Engineer: What surface of the target does this minibinder cover?

Analyst: A largely hydrophobic patch of helices, bordered by loops and acidic side chains, on a hydrogenase maturation protease from Desulfuromonadales. All structures here are computed, and each outcome comes from comparing modelled interfaces, not from measurement.

Engineer: The target sequence is: MRIIGIGNPLMGDDGIGIAAVAALEKEGVPEGVDIIDGGTGGLTLLTLMEGAKRVILVDAVETGSPPGTILRLAGEDLEPETAASSLSLHSGGLPEVLALGRALGTLPPLILFGVQPHSVEVRLGLSDPVAAALPPLLALIREELKA

The starting binder is: MITAEEFFELFSEEDRETLERLLRKFLEKKGIDDDEAAKKVMDLAIRAALGDNDPEVEEELEEELEKNPELRPLVLLIFAVVVYLEAKRRRRRR

Predicted structure:
Amino acid sequence: MRIIGIGNPLMGDDGIGIAAVAALEKEGVPEGVDIIDGGTGGLTLLTLMEGAKRVILVDAVETGSPPGTILRLAGEDLEPETAASSLSLHSGGLPEVLALGRALGTLPPLILFGVQPHSVEVRLGLSDPVAAALPPLLALIREELKA
Amino acid sequence: MITAEEFFELFSEEDRETLERLLRKFLEKKGIDDDEAAKKVMDLAIRAALGDNDPEVEEELEEELEKNPELRPLVLLIFAVVVYLEAKRRRRRR
Repeated sequence: MRIIGIGNPLMGDDGIGIAAVAALEKEGVPEGVDIIDGGTGGLTLLTLMEGAKRVILVDAVETGSPPGTILRLAGEDLEPETAASSLSLHSGGLPEVLALGRALGTLPPLILFGVQPHSVEVRLGLSDPVAAALPPLLALIREELKA
Repeated sequence: MITAEEFFELFSEEDRETLERLLRKFLEKKGIDDDEAAKKVMDLAIRAALGDNDPEVEEELEEELEKNPELRPLVLLIFAVVVYLEAKRRRRRR
């Protein structure tokens, strides 16, 4: 099992995926779970997923929901036709990276936990609504680990 | 007419190295050992994906895929690569 946080901690709420994996590392996770800082994603994400039996991705996702809203998408829900409008605003090409992984035939089973940002700007730290989403986000991730 | 080599030069050094490694593994996994046919299919698929709209490109691609049906997954892979490059060029911040 691999948990991969994606985002830029220098860009406000775009740092939620990185904040989540930092928090998981501090609190601890079961044996056999790897926690990975995935940076801003891109093609290296495919390398980070190689050989994993399952992957949990954590990222900021623009959906038009209230800030701090948590979204869970399974791999089949991440197909380009399904996810195009959900992921296009802040994804930085995540649907396209995942489509490439599917075409390569190497993409493991995966879940995306997305958090709706309030603001994405040059800033250290999360906005209040997104920071408040962190505890329930971690709880959802830990529940996924029990499956 | 753009070649596969010229197309891959559009990527950053890091992305190109990663993509070349992934492509090599893909070809090995699929047992594709006819390098000339694979190169021709990639060249044609890149031109088709970039919106060349040349009917001869599309017809020639189908002819090659009829000869070498094992190369059809390579076309899908190349289309996904082109879409990724275009998305990345639109988004410089992430």

How do they meet?

Analyst: The binder's helices 2 and 5 lie across the target's L43, L46, L100 and L104, and its arginine-rich tail reaches neighbouring loops. Each variant changes the binder and is compared with the best design so far.

Engineer: Take L22→Y with A87→H. L22 rests against the target's L46 and L104, and A87 against its E96.

Analyst: The calculation strongly disfavors the pair, and no reliable complex emerges. A hydroxyl among leucines or crowding near E96 could be responsible, but the two changes cannot be separated.

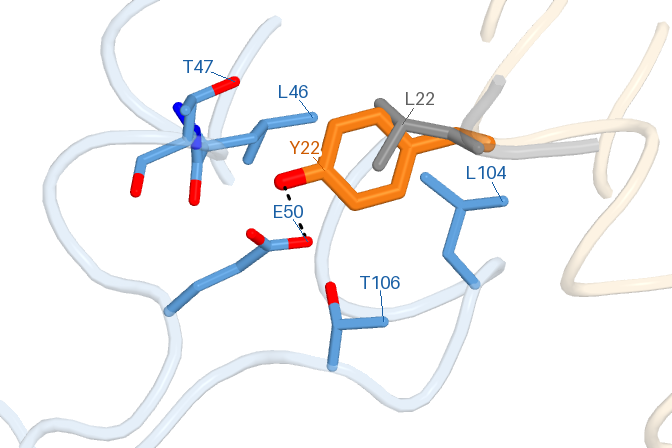
L22→Y near the target's L46 and L104, with the old side chain gray, the new one orange and target residues blue. Only one of the repeated predictions is pictured each time, with dashes for its possible hydrogen bonds; the description keeps to bonds found in a majority of the models.

Engineer: What about T18→I and V83→R? T18 touches the target's L43, and V83 its E96.

Analyst: Predicted binding is improved, and both changes carry forward. I18 still meets L43, plausibly a better partner for isoleucine than for polar threonine. R83 only grazes E96, so its charge may help, but no salt bridge appears.

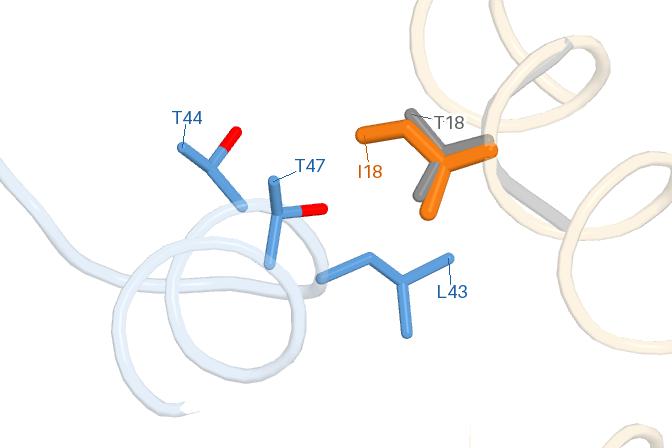
T18→I beside the target's L43, T44 and T47.

Engineer: Consider Y84→Q and R94→N. Y84 lies against the target's L43, E96 and V97, and R94 against its M11.

Analyst: The variant is heavily disfavored, with no trustworthy placement of the binder. Glutamine probably cannot replace the ring's broad hydrophobic face, though shortening and neutralizing R94 may also matter.

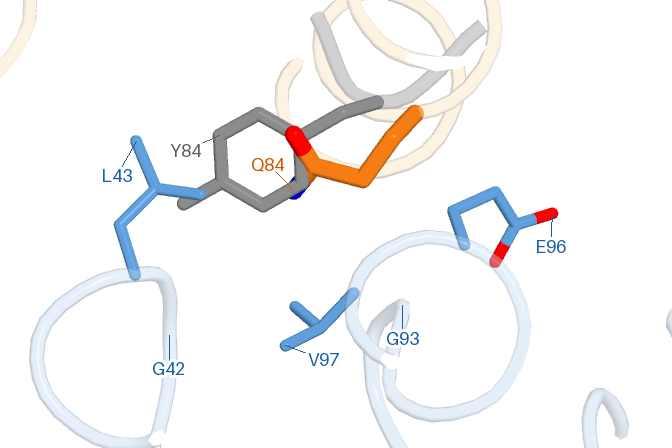
Y84→Q laid onto the earlier design's pose, near the target's L43, E96 and V97.

Engineer: And L19→I with A87→Y? L19 contacts the target's L43, and A87 its E96.

Analyst: The modelled interaction gets weaker. I19 keeps L43, while Y87 keeps E96 and hydrogen-bonds to the backbone of the target's G92 and G93. Those additions don't explain the loss; the ring's bulk or isoleucine's different branching may carry a cost.

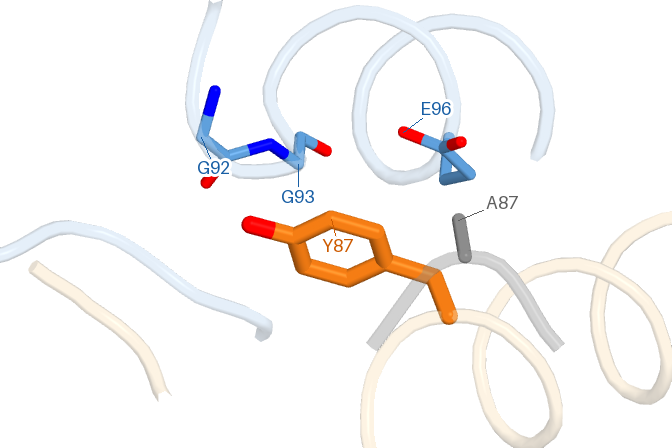
A87→Y beside the target's G92, G93 and E96.

Engineer: How do R21→K and Y84→W fare? R21 hydrogen-bonds to the target's T47 and forms a salt bridge with its E50. Y84 covers the target's L43, E96 and V97.

Analyst: Predicted binding is reduced. W84 keeps the tyrosine's partners, but K21 holds no lasting contact. That suggests arginine's branched tip bridges T47 and E50 in a way lysine cannot, although tryptophan may also fit less well.

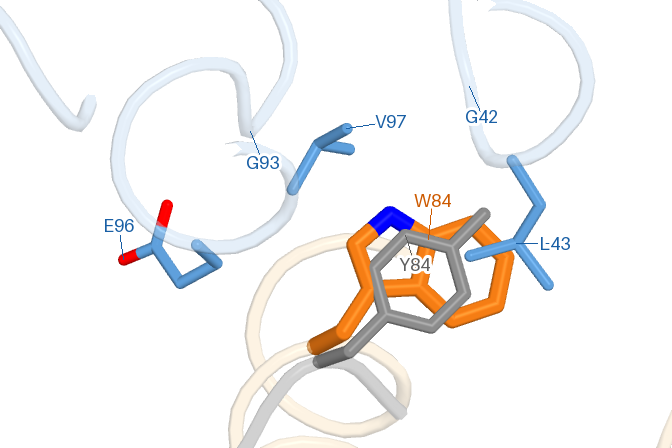
Y84→W beside the target's L43, E96 and V97.

Engineer: Suppose I18→T comes with Y84→R. Both old residues touch the target's L43, and Y84 also its E96 and V97.

Analyst: This is strongly disfavored, and the binder finds no dependable position. The starting design docks with T18, so suspicion falls on R84, which would put a charge against hydrophobic side chains.

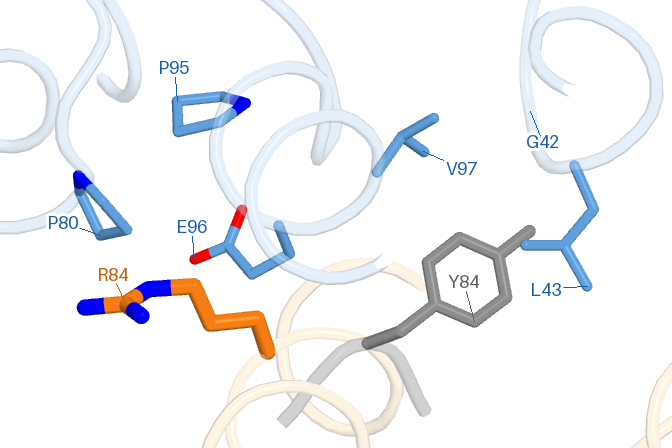
Y84→R laid onto the earlier design's pose, near the target's L43, E96 and V97.

Engineer: What of V81→F, R91→Y and R94→T? These sit against the target's L100, G92 and M11, respectively.

Analyst: The modelled interaction gets much weaker. F81 still meets L100 and Y91 touches the target's L89 and G92, but T94 disengages, and the binder's L22 loses the target's L46. The larger F81 may disturb the helices' fit, and the tail gives up positive charge near an acidic surface.

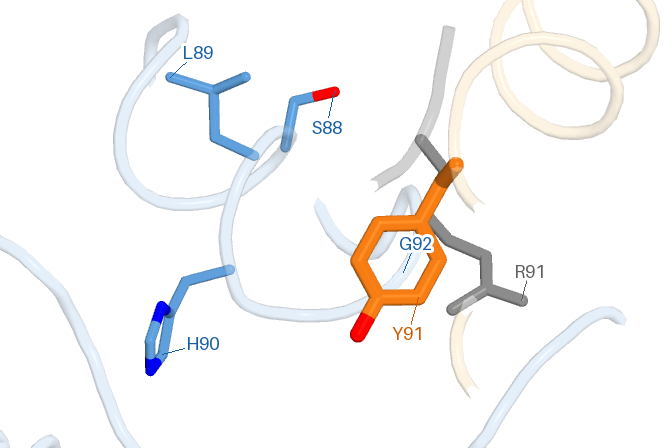
R91→Y beside the target's S88, L89 and G92.

Engineer: Take L22→F and R83→K. L22 contacts the target's L46 and L104, while R83 just brushes its E96.

Analyst: Predicted binding is essentially unchanged, so neither is kept. F22 additionally reaches the target's T47, E50 and T106, K83 stays marginal, and the binder's R91 gains a hydrogen bond to the target's S88 backbone. A ring evidently fits at 22, so size alone is unlikely to explain the variant containing L22→Y.

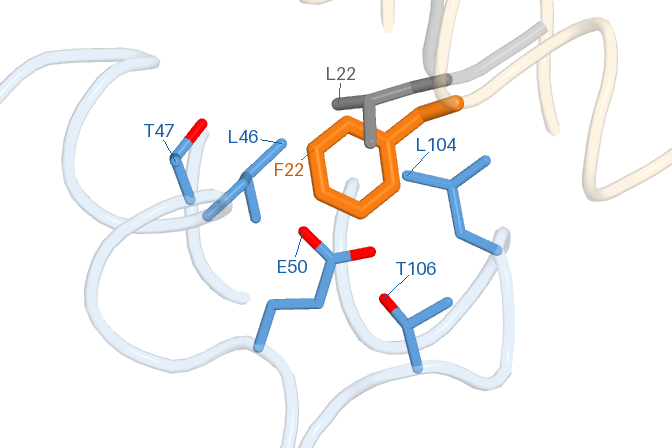
L22→F among the target's L46, T47, E50, L104 and T106.

Engineer: What happens with K29→L and A80→F? K29 hydrogen-bonds to the backbone of the target's G105, and A80 faces its L100.

Analyst: Predicted binding falls sharply, and the binder shifts on the target. L29 makes no persistent contact, while F80 meets the target's A99 and L100. A ring may wedge the helices apart where alanine lets them approach, though the lost hydrogen bond could contribute.

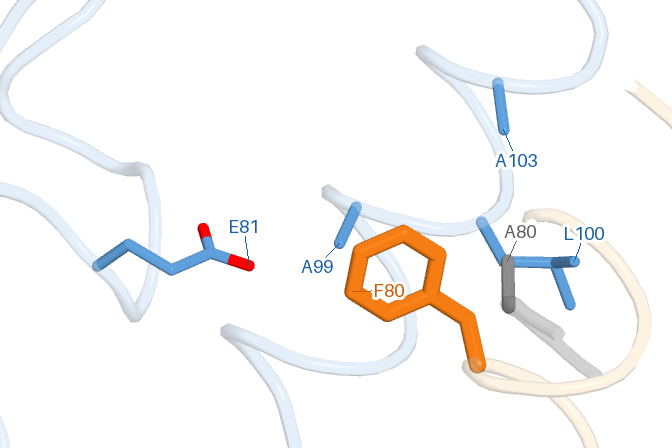
A80→F beside the target's A99, L100 and A103.

Engineer: Consider E14→D, F26→V and A80→V. The binder's E14 hydrogen-bonds to the target's T44, F26 rests on its L104, and A80 on its L100.

Analyst: The calculation disfavors these by a wide margin and yields no convincing complex. Valine may be too short at 26 and too bulky at 80, and aspartate may not reach T44. No single cause stands out.

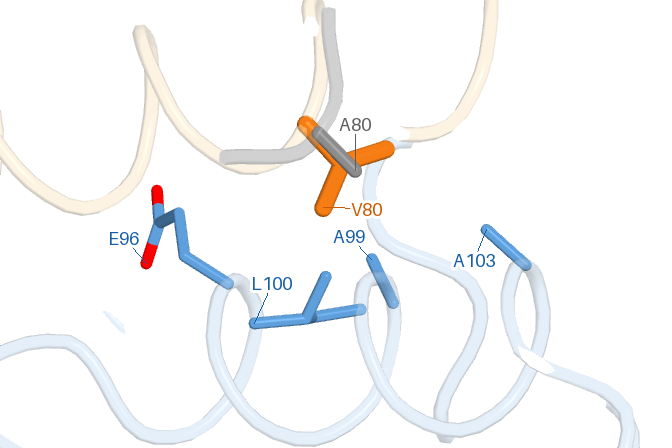
A80→V laid onto the earlier design's pose, near the target's A99, L100 and A103.

Engineer: And D15→Y, R21→T and L77→N? D15 touches the target's L43, R21 links its T47 and E50, and L77 meets its L104.

Analyst: They are strongly disfavored, leaving the binder's placement uncertain. Threonine probably cannot span R21's partners, asparagine brings a polar amide to a leucine surface, and tyrosine may crowd L43.

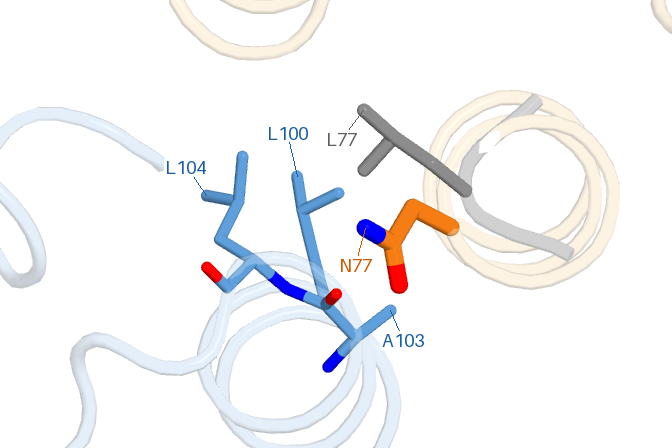
L77→N laid onto the earlier design's pose, near the target's L100, A103 and L104.

Engineer: How about E5→D, V75→A and L77→V? E5 and V75 have no regular partner on the target, and L77 touches its L104.

Analyst: The modelled interaction gets stronger, and all three join the best design so far. D5 and A75 stay out of contact, while V77 meets the target's A103 and L104. In the tail, the binder's R94 gains salt bridges with the target's D14 and D59. The smaller valine may let the binder settle differently, but indirect effects of the other changes are possible.

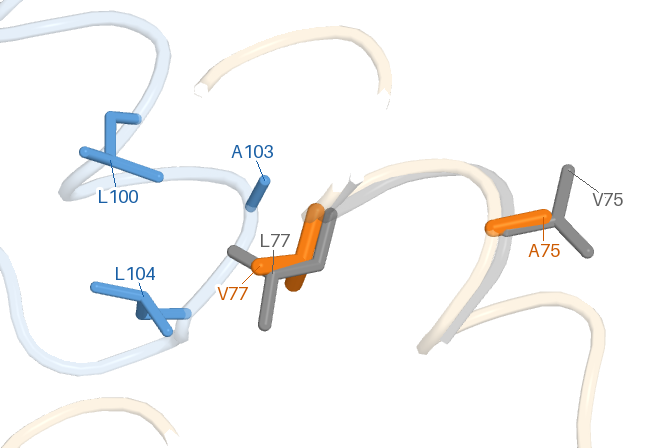
L77→V and V75→A, with the target's L100, A103 and L104.

Engineer: Take F26→V with R94→A. F26 leans on the target's L104, and R94 lies along its G7 and T40 while pairing with its D14 and D59.

Analyst: Predicted binding is greatly reduced. V26 hardly reaches L104, A94 only skims the target's M11, and the binder's K29 loses its bond to the target's G105. Hydrophobic cover and charge pairing go together, and both probably count.

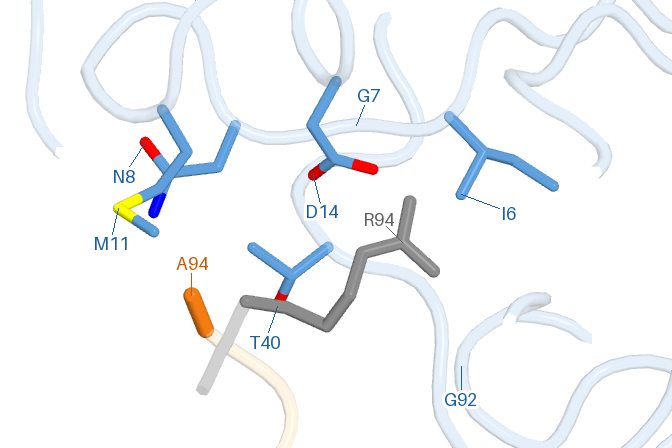
R94→A near the target's G7, M11, D14 and T40.

Engineer: What about D15→N, A87→L and R93→F? D15 contacts the target's L43, A87 its E96, and R93 lightly touches its M11.

Analyst: The modelled interaction is far weaker. N15 and L87 keep their partners, F93 has none, and the binder's R83 settles against E96. The contacts explain little, though leucine may be unwelcome beside a glutamate, and the tail loses a charge.

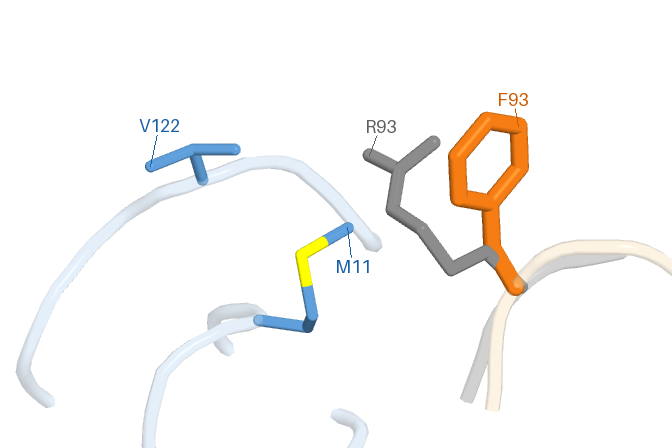
R93→F near the target's M11 and V122.

Engineer: Suppose V77→W, A80→I and R91→L. V77 touches the target's A103 and L104, A80 its L100, and R91 its L89.

Analyst: The calculation disfavors the set. W77 moves to L100, I80 spreads to the target's E96 and A99, and L91 meets its G92. The binder's F26, K29 and R83 pick up contacts, but L22 loses the target's L46, A87 its E96, and K29 the bond to its G105. Extra bulk on helix 5 seems to rearrange the fit.

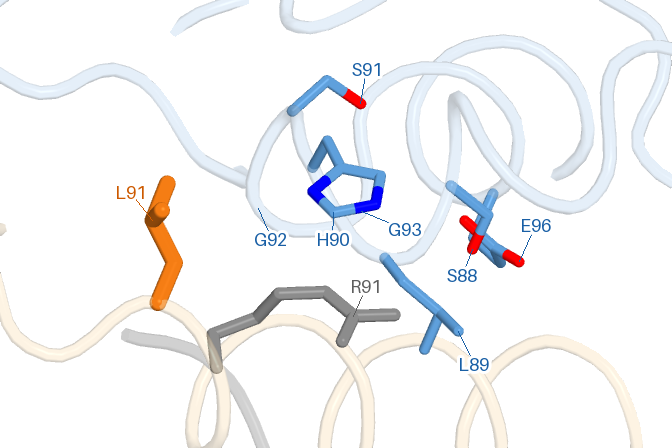
R91→L beside the target's L89, S91 and G92.

Engineer: And E14→A with A87→S? The binder's E14 now only grazes the target's T44, and A87 touches its E96.

Analyst: Predicted binding stays about level, and neither is adopted. A14 makes no contact, S87 keeps E96, and the binder's Y84 regains it. E14 looks dispensable, and serine is apparently small enough for 87.

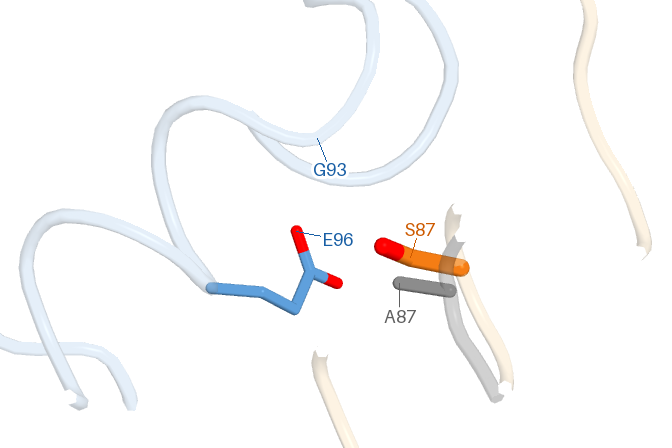
A87→S beside the target's G93 and E96.

Engineer: How do K25→D and K29→N fare? K25 forms a salt bridge with the target's E50, and K29 bonds to its G105 backbone.

Analyst: The modelled interaction holds roughly steady, so the best design so far stands. Both contacts disappear, suggesting that these links add little, perhaps because water competes for them. That also makes A80→F the likelier cause of the loss when it accompanied K29→L.

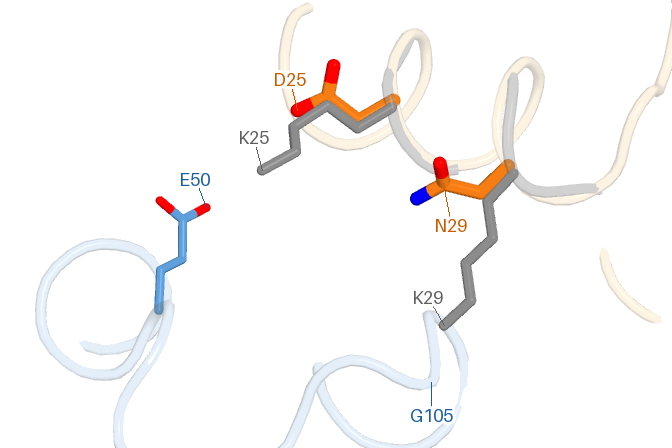
K25→D and K29→N near the target's E50 and G105.

Engineer: Which design comes out best overall?

Analyst: The one carrying E5→D, T18→I, V75→A, L77→V and V83→R. Its interface is confidently modelled, and predicted binding is far better than at the start. Its sequence is: MITADEFFELFSEEDREILERLLRKFLEKKGIDDDEAAKKVMDLAIRAALGDNDPEVEEELEEELEKNPELRPLALVIFAVVRYLEAKRRRRRR

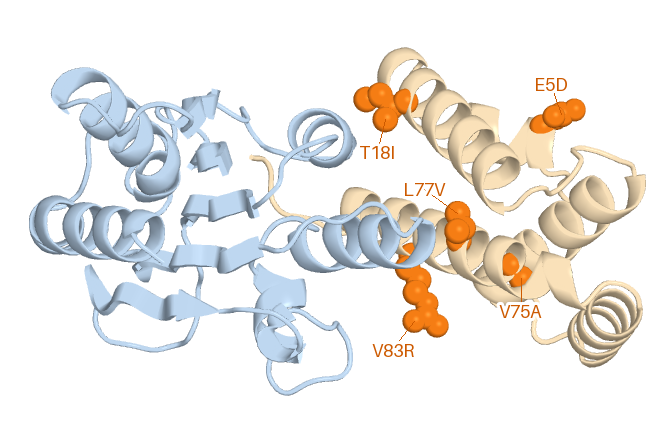
The whole final complex, with the target pale blue, the binder pale orange and side chains that differ from the start as orange spheres.

Engineer: What does this target want from a binder?

Analyst: The predictions favor hydrophobic cover for its leucines: the binder's I18, L19 and aromatic Y84 over the target's L43, leucine or phenylalanine at 22 by its L46, and F26 and compact V77 by its L104. They favor A80 and V81 against the target's L100, and alanine or serine at 87 beside its E96. Arginine suits binder position 21, facing the target's T47 and E50, and position 94, facing its D14 and D59. The binder's E14, K25 and K29 appear replaceable.

Since the changes come in groups, each preference is an inference. The predictions argue against added bulk at binder positions 80 and 87, glutamine or arginine at 84, shrinking F26, and stripping arginines from the tail.